Mutating a minibinder against a Clostridium perfringens DUF2513 protein

The target, a DUF2513 domain-containing protein, has this sequence: MRLNLEIIRSIMLSVEENLSINELGNIDPLFPDDIVEYPELKTYPKNEVIFYIKKLIEFNLLVKGKKYINSDCPTVIGITEKGYIFIDKINSNDKWSKFKSYLKKAGTFTFETFIQVAISSMINS

The starting binder has 67 residues: NIAELRRQIKEFQRELAELMRQIDAAPDENSPEAQALVERFRRVFREERAVKRALDALLQAEEEEDQ

Modelled complex:
Amino acid sequence: MRLNLEIIRSIMLSVEENLSINELGNIDPLFPDDIVEYPELKTYPKNEVIFYIKKLIEFNLLVKGKKYINSDCPTVIGITEKGYIFIDKINSNDKWSKFKSYLKKAGTFTFETFIQVAISSMINS
Amino acid sequence: NIAELRRQIKEFQRELAELMRQIDAAPDENSPEAQALVERFRRVFREERAVKRALDALLQAEEEEDQ
């Protein structure tokens, strides 16, 4: 299956933008049904966005919250240290273009390999 | 008005904390009552985020004016 790298990047950046704390200093969970409607994500198929949220949780870039109300996808209550390293490597158009260029040279890759490459310091100058 | 936006955000953050407490205390997370609390939480959160964005914009503009 070919990965949609733009969805993956947009999820991480949008989650970072929307995470917030409540009065007690706890992170308010981001609901998947809201995440799919964020401005940079609402143009993608909702099932694809959900798929990549689950993958980012599985590969420890997003912190899993509880599942609520008939949802198969957990809420998101944070970004991991690995997740912040990933964001730092791709959070500008210049960095993102360089990263995609490296991946194009590498050819075929899995989600795990994509994440491993993204957090490697060799890719981002 | 920065002071008004800060007051609104504080009120929203307090409401969000109370709603989460009620959601976590619900004995059946799939009940209509828990669903209504979650829907209200999501709505209040969206409103808080909108006010926070407006506040950040005003603070950014004020910082630039002072420099």
């Amino acid at each position: 299956m070919r990965l949609n790298l733009e969805i993956i990047r947009s999820i991480m950046l949008s989650v970072e933008e929307n995470l917030s704390i409540n009065e007690l200093g706890n992170i308010d969970p981001l609901f998947p049904d809201d995440i799919v409607e964020y401005p940079e994500l609402k143009t993608y198929p909702k099932n694809e966005v959900i798929f990549y949220i689950k993958k980012l949780i599985e590969f420890n870039l997003l912190v899993k919250g509880k599942k609520y109300i008939n949802s198969d996808c957990p809420t998101v209550i944070g970004i991991t240290e690995k997740g912040y390293i990933f964001i730092d490597k791709i959070n500008s158009n210049d960095k993102w273009s360089k990263f995609k260029s490296y991946l194009k040279k590498a050819g075929t890759f899995t989600f795990e390999t994509f994440i491993q490459v993204a957090i490697s310091s060799m890719i981002n100058s | 008005n920065i002071a008004e936006l800060r007051r609104q955000i504080k009120e929203f953050q307090r409401e969000l904390a109370e709603l989460m407490r009620q959601i976590d205390a619900a004995p059946d997370e799939n009940s209509p009552e828990a669903q209504a609390l979650v829907e209200r939480f999501r709505r209040v959160f969206r409103e808080e985020r909108a006010v926070k964005r407006a506040l950040d914009a005003l603070l950014q503009a004020e910082e630039e004016e002072d420099q």

The target site is mostly loop, including S20, E23, the stretch D28, P29, L30 and F31, and Y38, P39, Y68 and I69. Helices contribute E17, N18, D33 and D34, and a strand contributes K66. The binder faces it with two helices.

All structures and binding effects here are computed, and none is measured. Each candidate is made from, and compared with, the incumbent, the best design so far.

Does the F45Q variant lose affinity for the target?

Prediction: No, it gains affinity. In helix 2, the binder's F45 packs against target S20, D28 and L30, whereas Q45 hydrogen bonds to the backbone of target P29. An amide may suit this partly polar loop better than a ring. Binder V38, R49 and R53 also gain contacts with target Y68, Y38 and P39, respectively, while binder Q13 loses its contacts with target N22 and E23. This candidate becomes the incumbent.

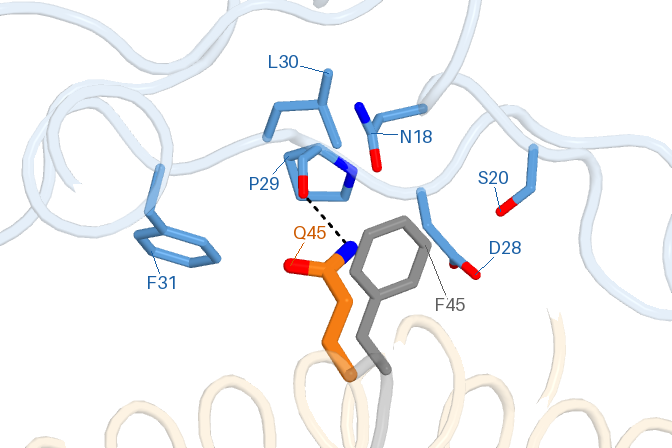
F45Q near target S20, D28, P29 and L30, with the old side chain gray, the new one orange and target residues blue. Dashes in these pictures mark polar contacts in a single prediction; a bond that most other predictions lack is treated as absent in the text.

Does R14Q leave binding intact?

Prediction: Yes, essentially untouched. R14, in binder helix 1, forms a salt bridge with target E23, which neutral Q14 only grazes. That charge pair appears dispensable. The incumbent stays.

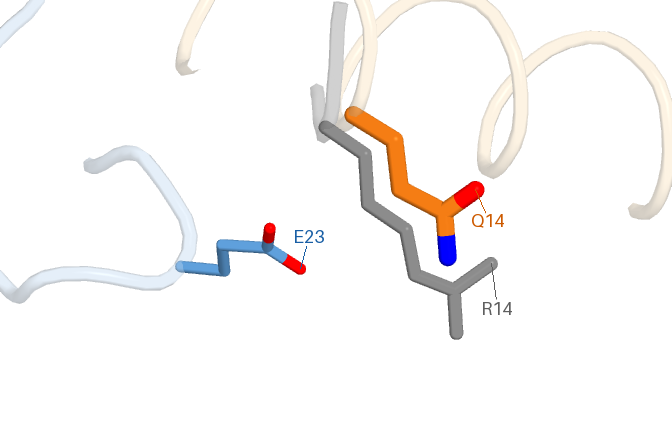
R14Q beside target E23.

Do L16D, R21Y and R42E together leave the binder's affinity intact?

Prediction: No, affinity drops sharply, and no reliable pose emerges. Binder L16 and R21, in helix 1, hardly reach the target, but R42 in helix 2 lies against target F31 and pairs with D34. An acid there could repel D34, though the three effects cannot be separated. The candidate is dropped.

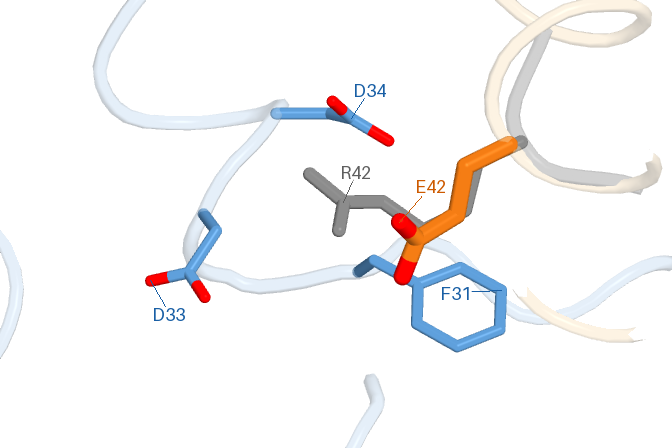
R42E overlaid on the incumbent's pose, near target F31, D33 and D34.

Quick sanity check on R21F, V38Y and F41L: gain, loss, or wash?

Prediction: A large loss, with no dependable pose. Binder R21 is peripheral, but in helix 2, V38 rests on target F31 and Y68, and F41 covers target D28, P29 and F31. Enlarging one and shrinking the other may spoil a close hydrophobic fit. None of the three is kept.

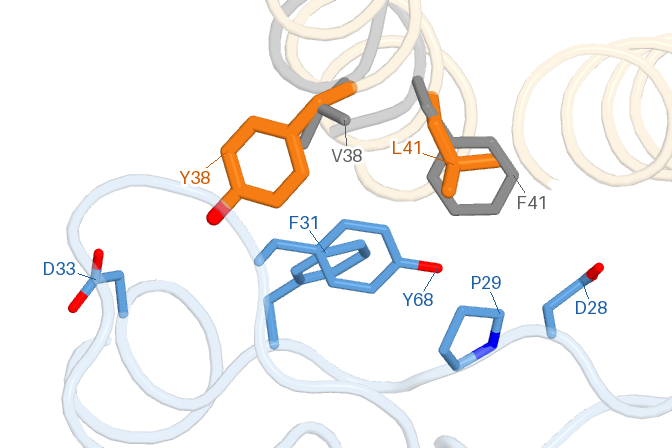
V38Y and F41L near target D28, P29, F31 and Y68.

Could K10A, E48M and R49Q give the binder a tighter hold on the target?

Prediction: Yes, a tighter hold. Binder position 10 has no stable contact either way, and position 48 just brushes target S20 with either side chain. In helix 2, R49 only packs against target Y38, while Q49 also hydrogen bonds to it and reaches N18. The amide is a plausible source of the gain, but is not tested alone. Binder L16 settles against target D28, and binder R14 loses its salt bridge. All three mutations carry forward.

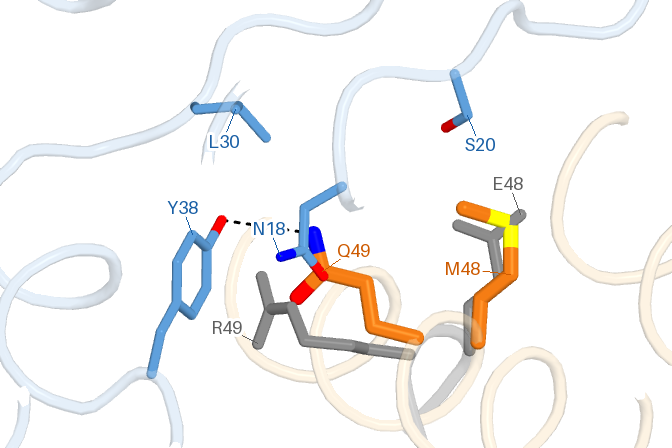
R49Q and E48M near target N18, S20, L30 and Y38.

What is your best estimate: do F12Y, Q13K and L59E strengthen, weaken or preserve binding?

Prediction: They strengthen it, by this estimate. Binder positions 12 and 59 make no lasting contact before or after. In helix 1, Q13 hydrogen bonds to the backbone of target I21 and packs on N22, whereas K13 only skims S20, I21 and E23. Binder L16 and A17 lose contacts too, and binder D56 comes near the like-charged target E17. These contacts do not explain the gain. This candidate is the new incumbent.

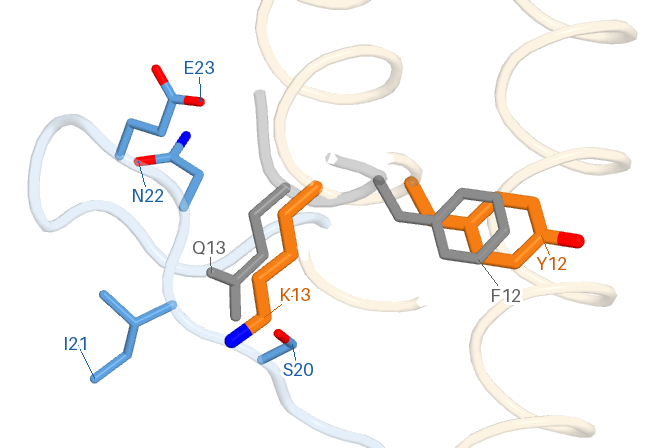
Q13K and F12Y near target S20, I21, N22 and E23.

Does the I23M variant lose affinity for the target?

Prediction: Yes, a great deal. I23, in binder helix 1, scarcely meets target Y68, and the longer M23 packs against it. The added contact does not account for the loss; perhaps branched isoleucine better supports the binder's own fold. I23 stays.

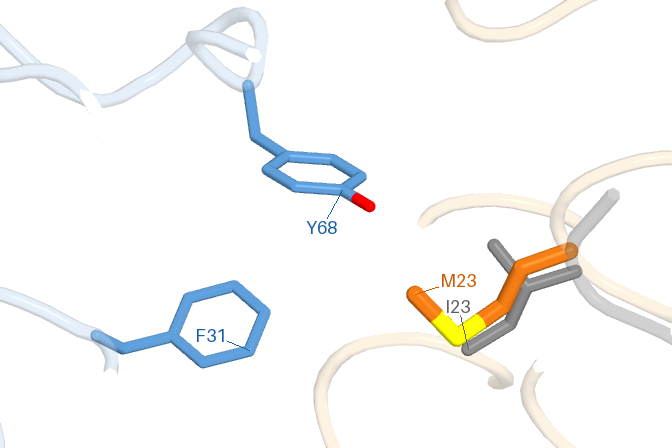
I23M near target F31 and Y68.

Do K13R, Q35W and F41L leave binding intact?

Prediction: No, they impair it severely, leaving the pose uncertain. Binder K13 is marginal, Q35 in helix 2 leans on target I69, and F41 spans target D28, P29 and F31. A second failure involving F41L suggests that leucine cannot replace the broad ring, although bulky W35 could also interfere. The incumbent stands.

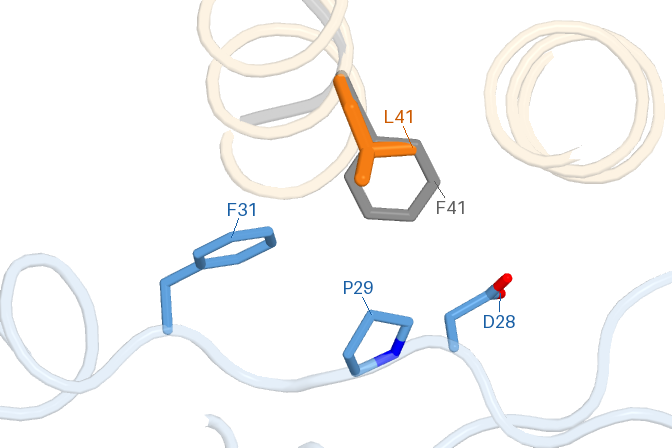
F41L near target D28, P29 and F31.

Does R53I leave the binder's affinity intact?

Prediction: No, affinity drops steeply. R53, in binder helix 2, packs against target P39. The shorter I53 keeps no steady contact, and binder Q49 loses its packing on target Y38. Arginine's reach probably secures this end of the interface, and it is retained.

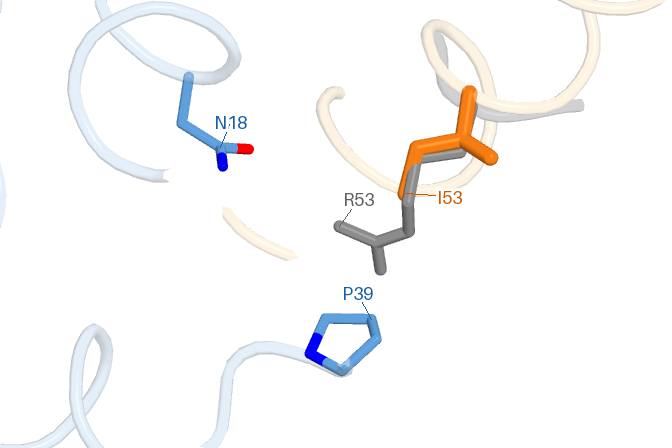
R53I near target N18 and P39.

Quick sanity check on N30E, R46I and D56E: gain, loss, or wash?

Prediction: A heavy loss, without a credible pose. N30, in the binder's loop, touches target I69. In helix 2, R46 forms a salt bridge with target D34, and D56 sits near target E17. Losing the bridge is a likely cause, though adding acid against an acidic site may contribute. Nothing carries forward.

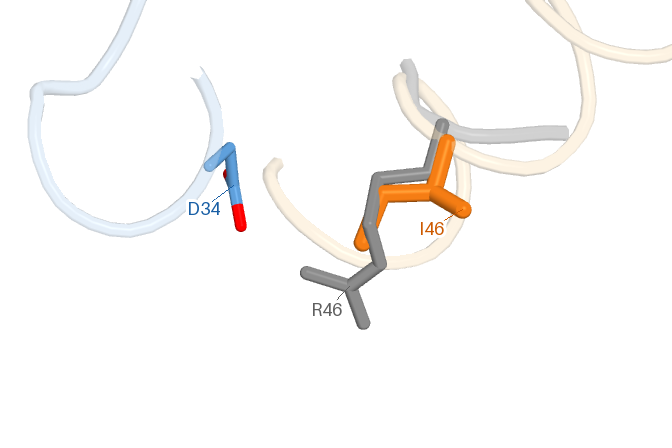
R46I overlaid on the incumbent's pose, beside target D34.

Could R14Y give the binder a tighter hold?

Prediction: No, the hold stays similar. Binder R14 now simply packs against target E23, and Y14 makes only glancing contact. As with glutamine, the position seems tolerant. The incumbent keeps R14.

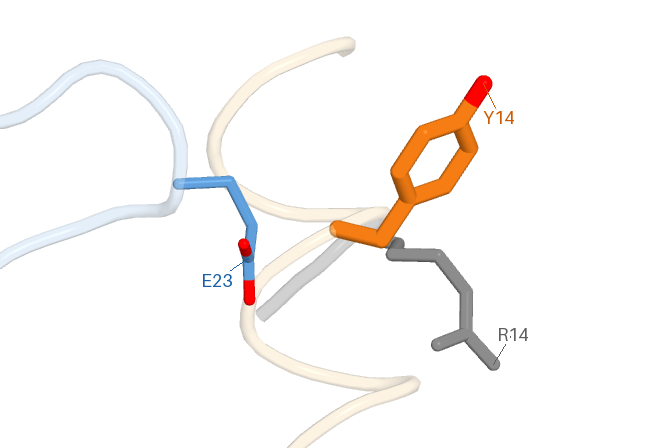
R14Y beside target E23.

By your best estimate, do R14M, F41G and R42K strengthen, weaken or preserve binding?

Prediction: They weaken it greatly, and no pose is trustworthy. Binder position 14, by target E23, has tolerated other changes. Glycine, however, removes the ring that covers target P29 and F31 and can destabilize a helix. Lysine keeps the charge facing target D34 but lacks arginine's flat, multiply hydrogen-bonding tip. Either could matter, and the candidate is discarded.

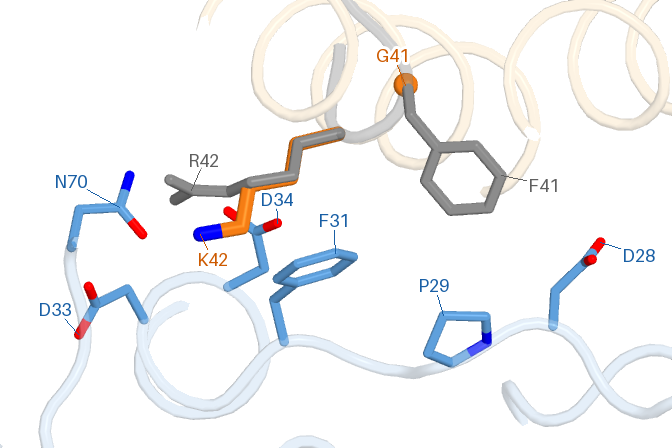
R42K and F41G overlaid on the incumbent's pose, near target D28, P29, F31 and D34.

Does the variant with E29K, R46Q and D56E lose affinity?

Prediction: Yes, much affinity is lost, along with any clear pose. E29, in the binder's loop, pairs with target K66, and binder R46 with target D34. Reversing one charge and neutralizing the other presumably breaks both bridges. D56E, near target E17, accompanies R46 mutations twice, so its role is unresolved. The incumbent remains.

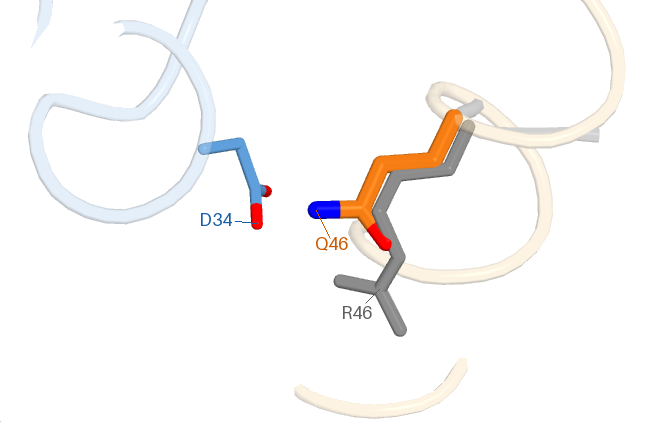
R46Q overlaid on the incumbent's pose, beside target D34.

Do R42E, Q45Y and R46E leave binding intact?

Prediction: No, they badly impair it, and the binder finds no convincing pose. Both arginines that pair with target D34 become acids, likely turning attraction into repulsion. Tyrosine also replaces the binder amide that bonds to the backbone of target P29. All three are rejected.

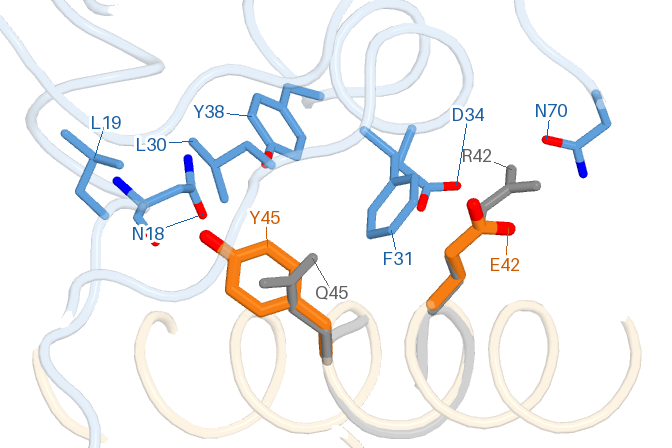
Q45Y and R42E overlaid on the incumbent's pose, near target L30, F31, D34 and Y38.

Does R42S leave the binder's affinity intact?

Prediction: No, affinity falls drastically, with no reliable pose. This single mutation isolates binder R42. Small, neutral serine presumably can neither cover target F31 nor replace the salt bridge to D34. R42 stays.

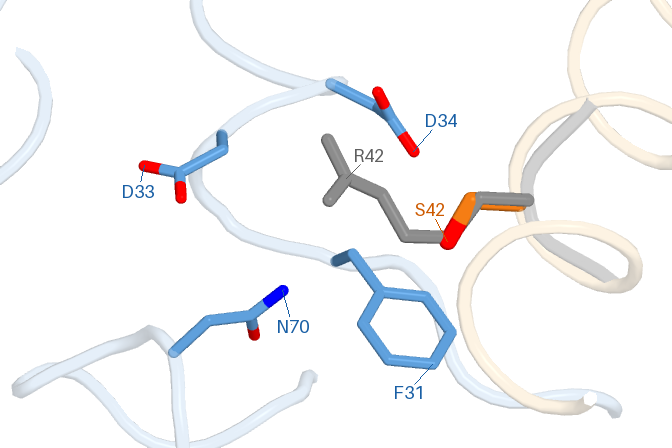
R42S overlaid on the incumbent's pose, near target F31, D33 and D34.

Quick sanity check on K13Y, E39R and R42H: gain, loss, or wash?

Prediction: A major loss, with the pose undetermined. Binder K13 makes little contact, and E39 in helix 2 none that lasts. Histidine, short and mostly neutral, is probably a poor substitute for R42 against target F31 and D34, and the arginine at 39 brings no rescue. The incumbent is unchanged.

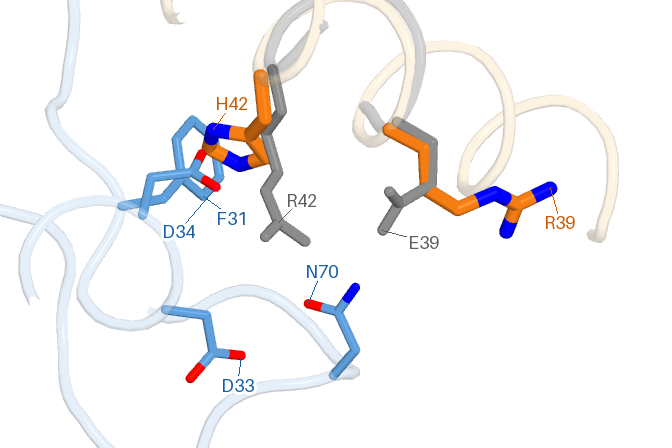
R42H and E39R overlaid on the incumbent's pose, near target F31, D33 and D34.

Could M20Q, Q35N and R42L give the binder a tighter hold?

Prediction: No, a far looser hold and no dependable pose. M20, in binder helix 1, packs on target P29, and binder Q35 on target I69; one becomes polar and the other shorter. Leucine at 42 might cover target F31 but cannot pair with D34. Losing R42 could alone be enough, and none is adopted.

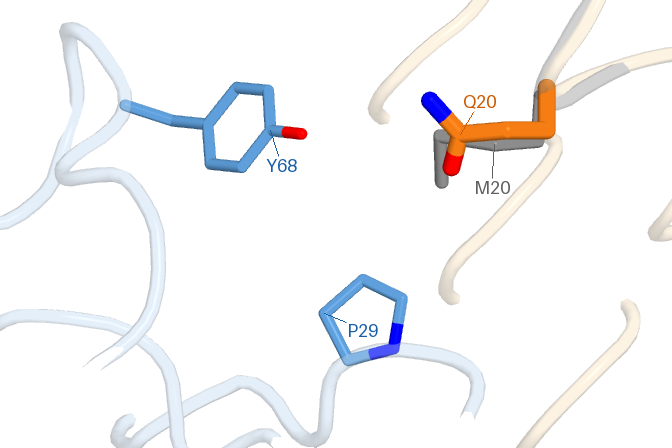
M20Q overlaid on the incumbent's pose, near target P29 and Y68.

What is your best estimate: does V38W strengthen, weaken or preserve binding?

Prediction: It weakens it greatly. Binder V38 fits against target F31 and Y68, but the variant docks differently, with W38 on target Y102, K105 and A106. The original spot seems too tight for a large ring, consistent with the failed candidate containing V38Y. V38 stays.

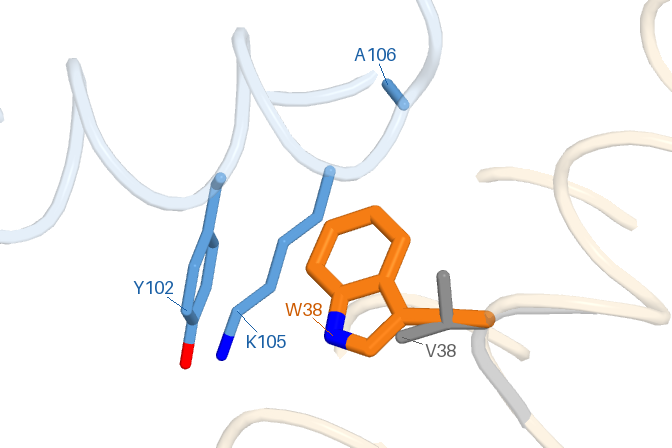
V38W with the two binders superimposed, near target Y102, K105 and A106.

The best design carries K10A, F12Y, Q13K, F45Q, E48M, R49Q and L59E. It has a confidently modelled interface and is predicted to bind far better than the start.

Its sequence is: NIAELRRQIAEYKRELAELMRQIDAAPDENSPEAQALVERFRRVQREMQAVKRALDALEQAEEEEDQ

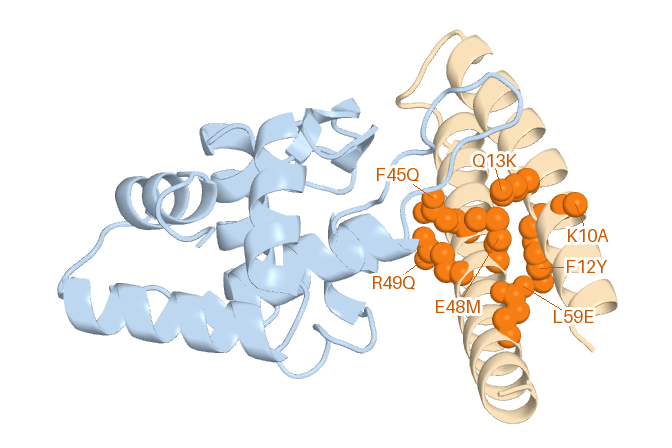
The final complex, with the target pale blue, the binder pale orange and side chains that differ from the start as orange spheres.

Against this target, the predictions favor an interface carried by binder helix 2. It wants a compact hydrophobic residue at 38 against target F31 and Y68, arginine at 42 for target F31 and D34, and arginine at 53 reaching target P39. Glutamine beats phenylalanine at 45, where it bonds to the target backbone. Binder F41 over target P29 and F31, R46 at target D34, Q49 at target Y38 and E29 at target K66 also look worth keeping, though each is changed only alongside other mutations. Binder position 14 is forgiving. The predictions argue against acids facing target D34, large rings at binder position 38, methionine at 23 and any of the tested replacements for R42.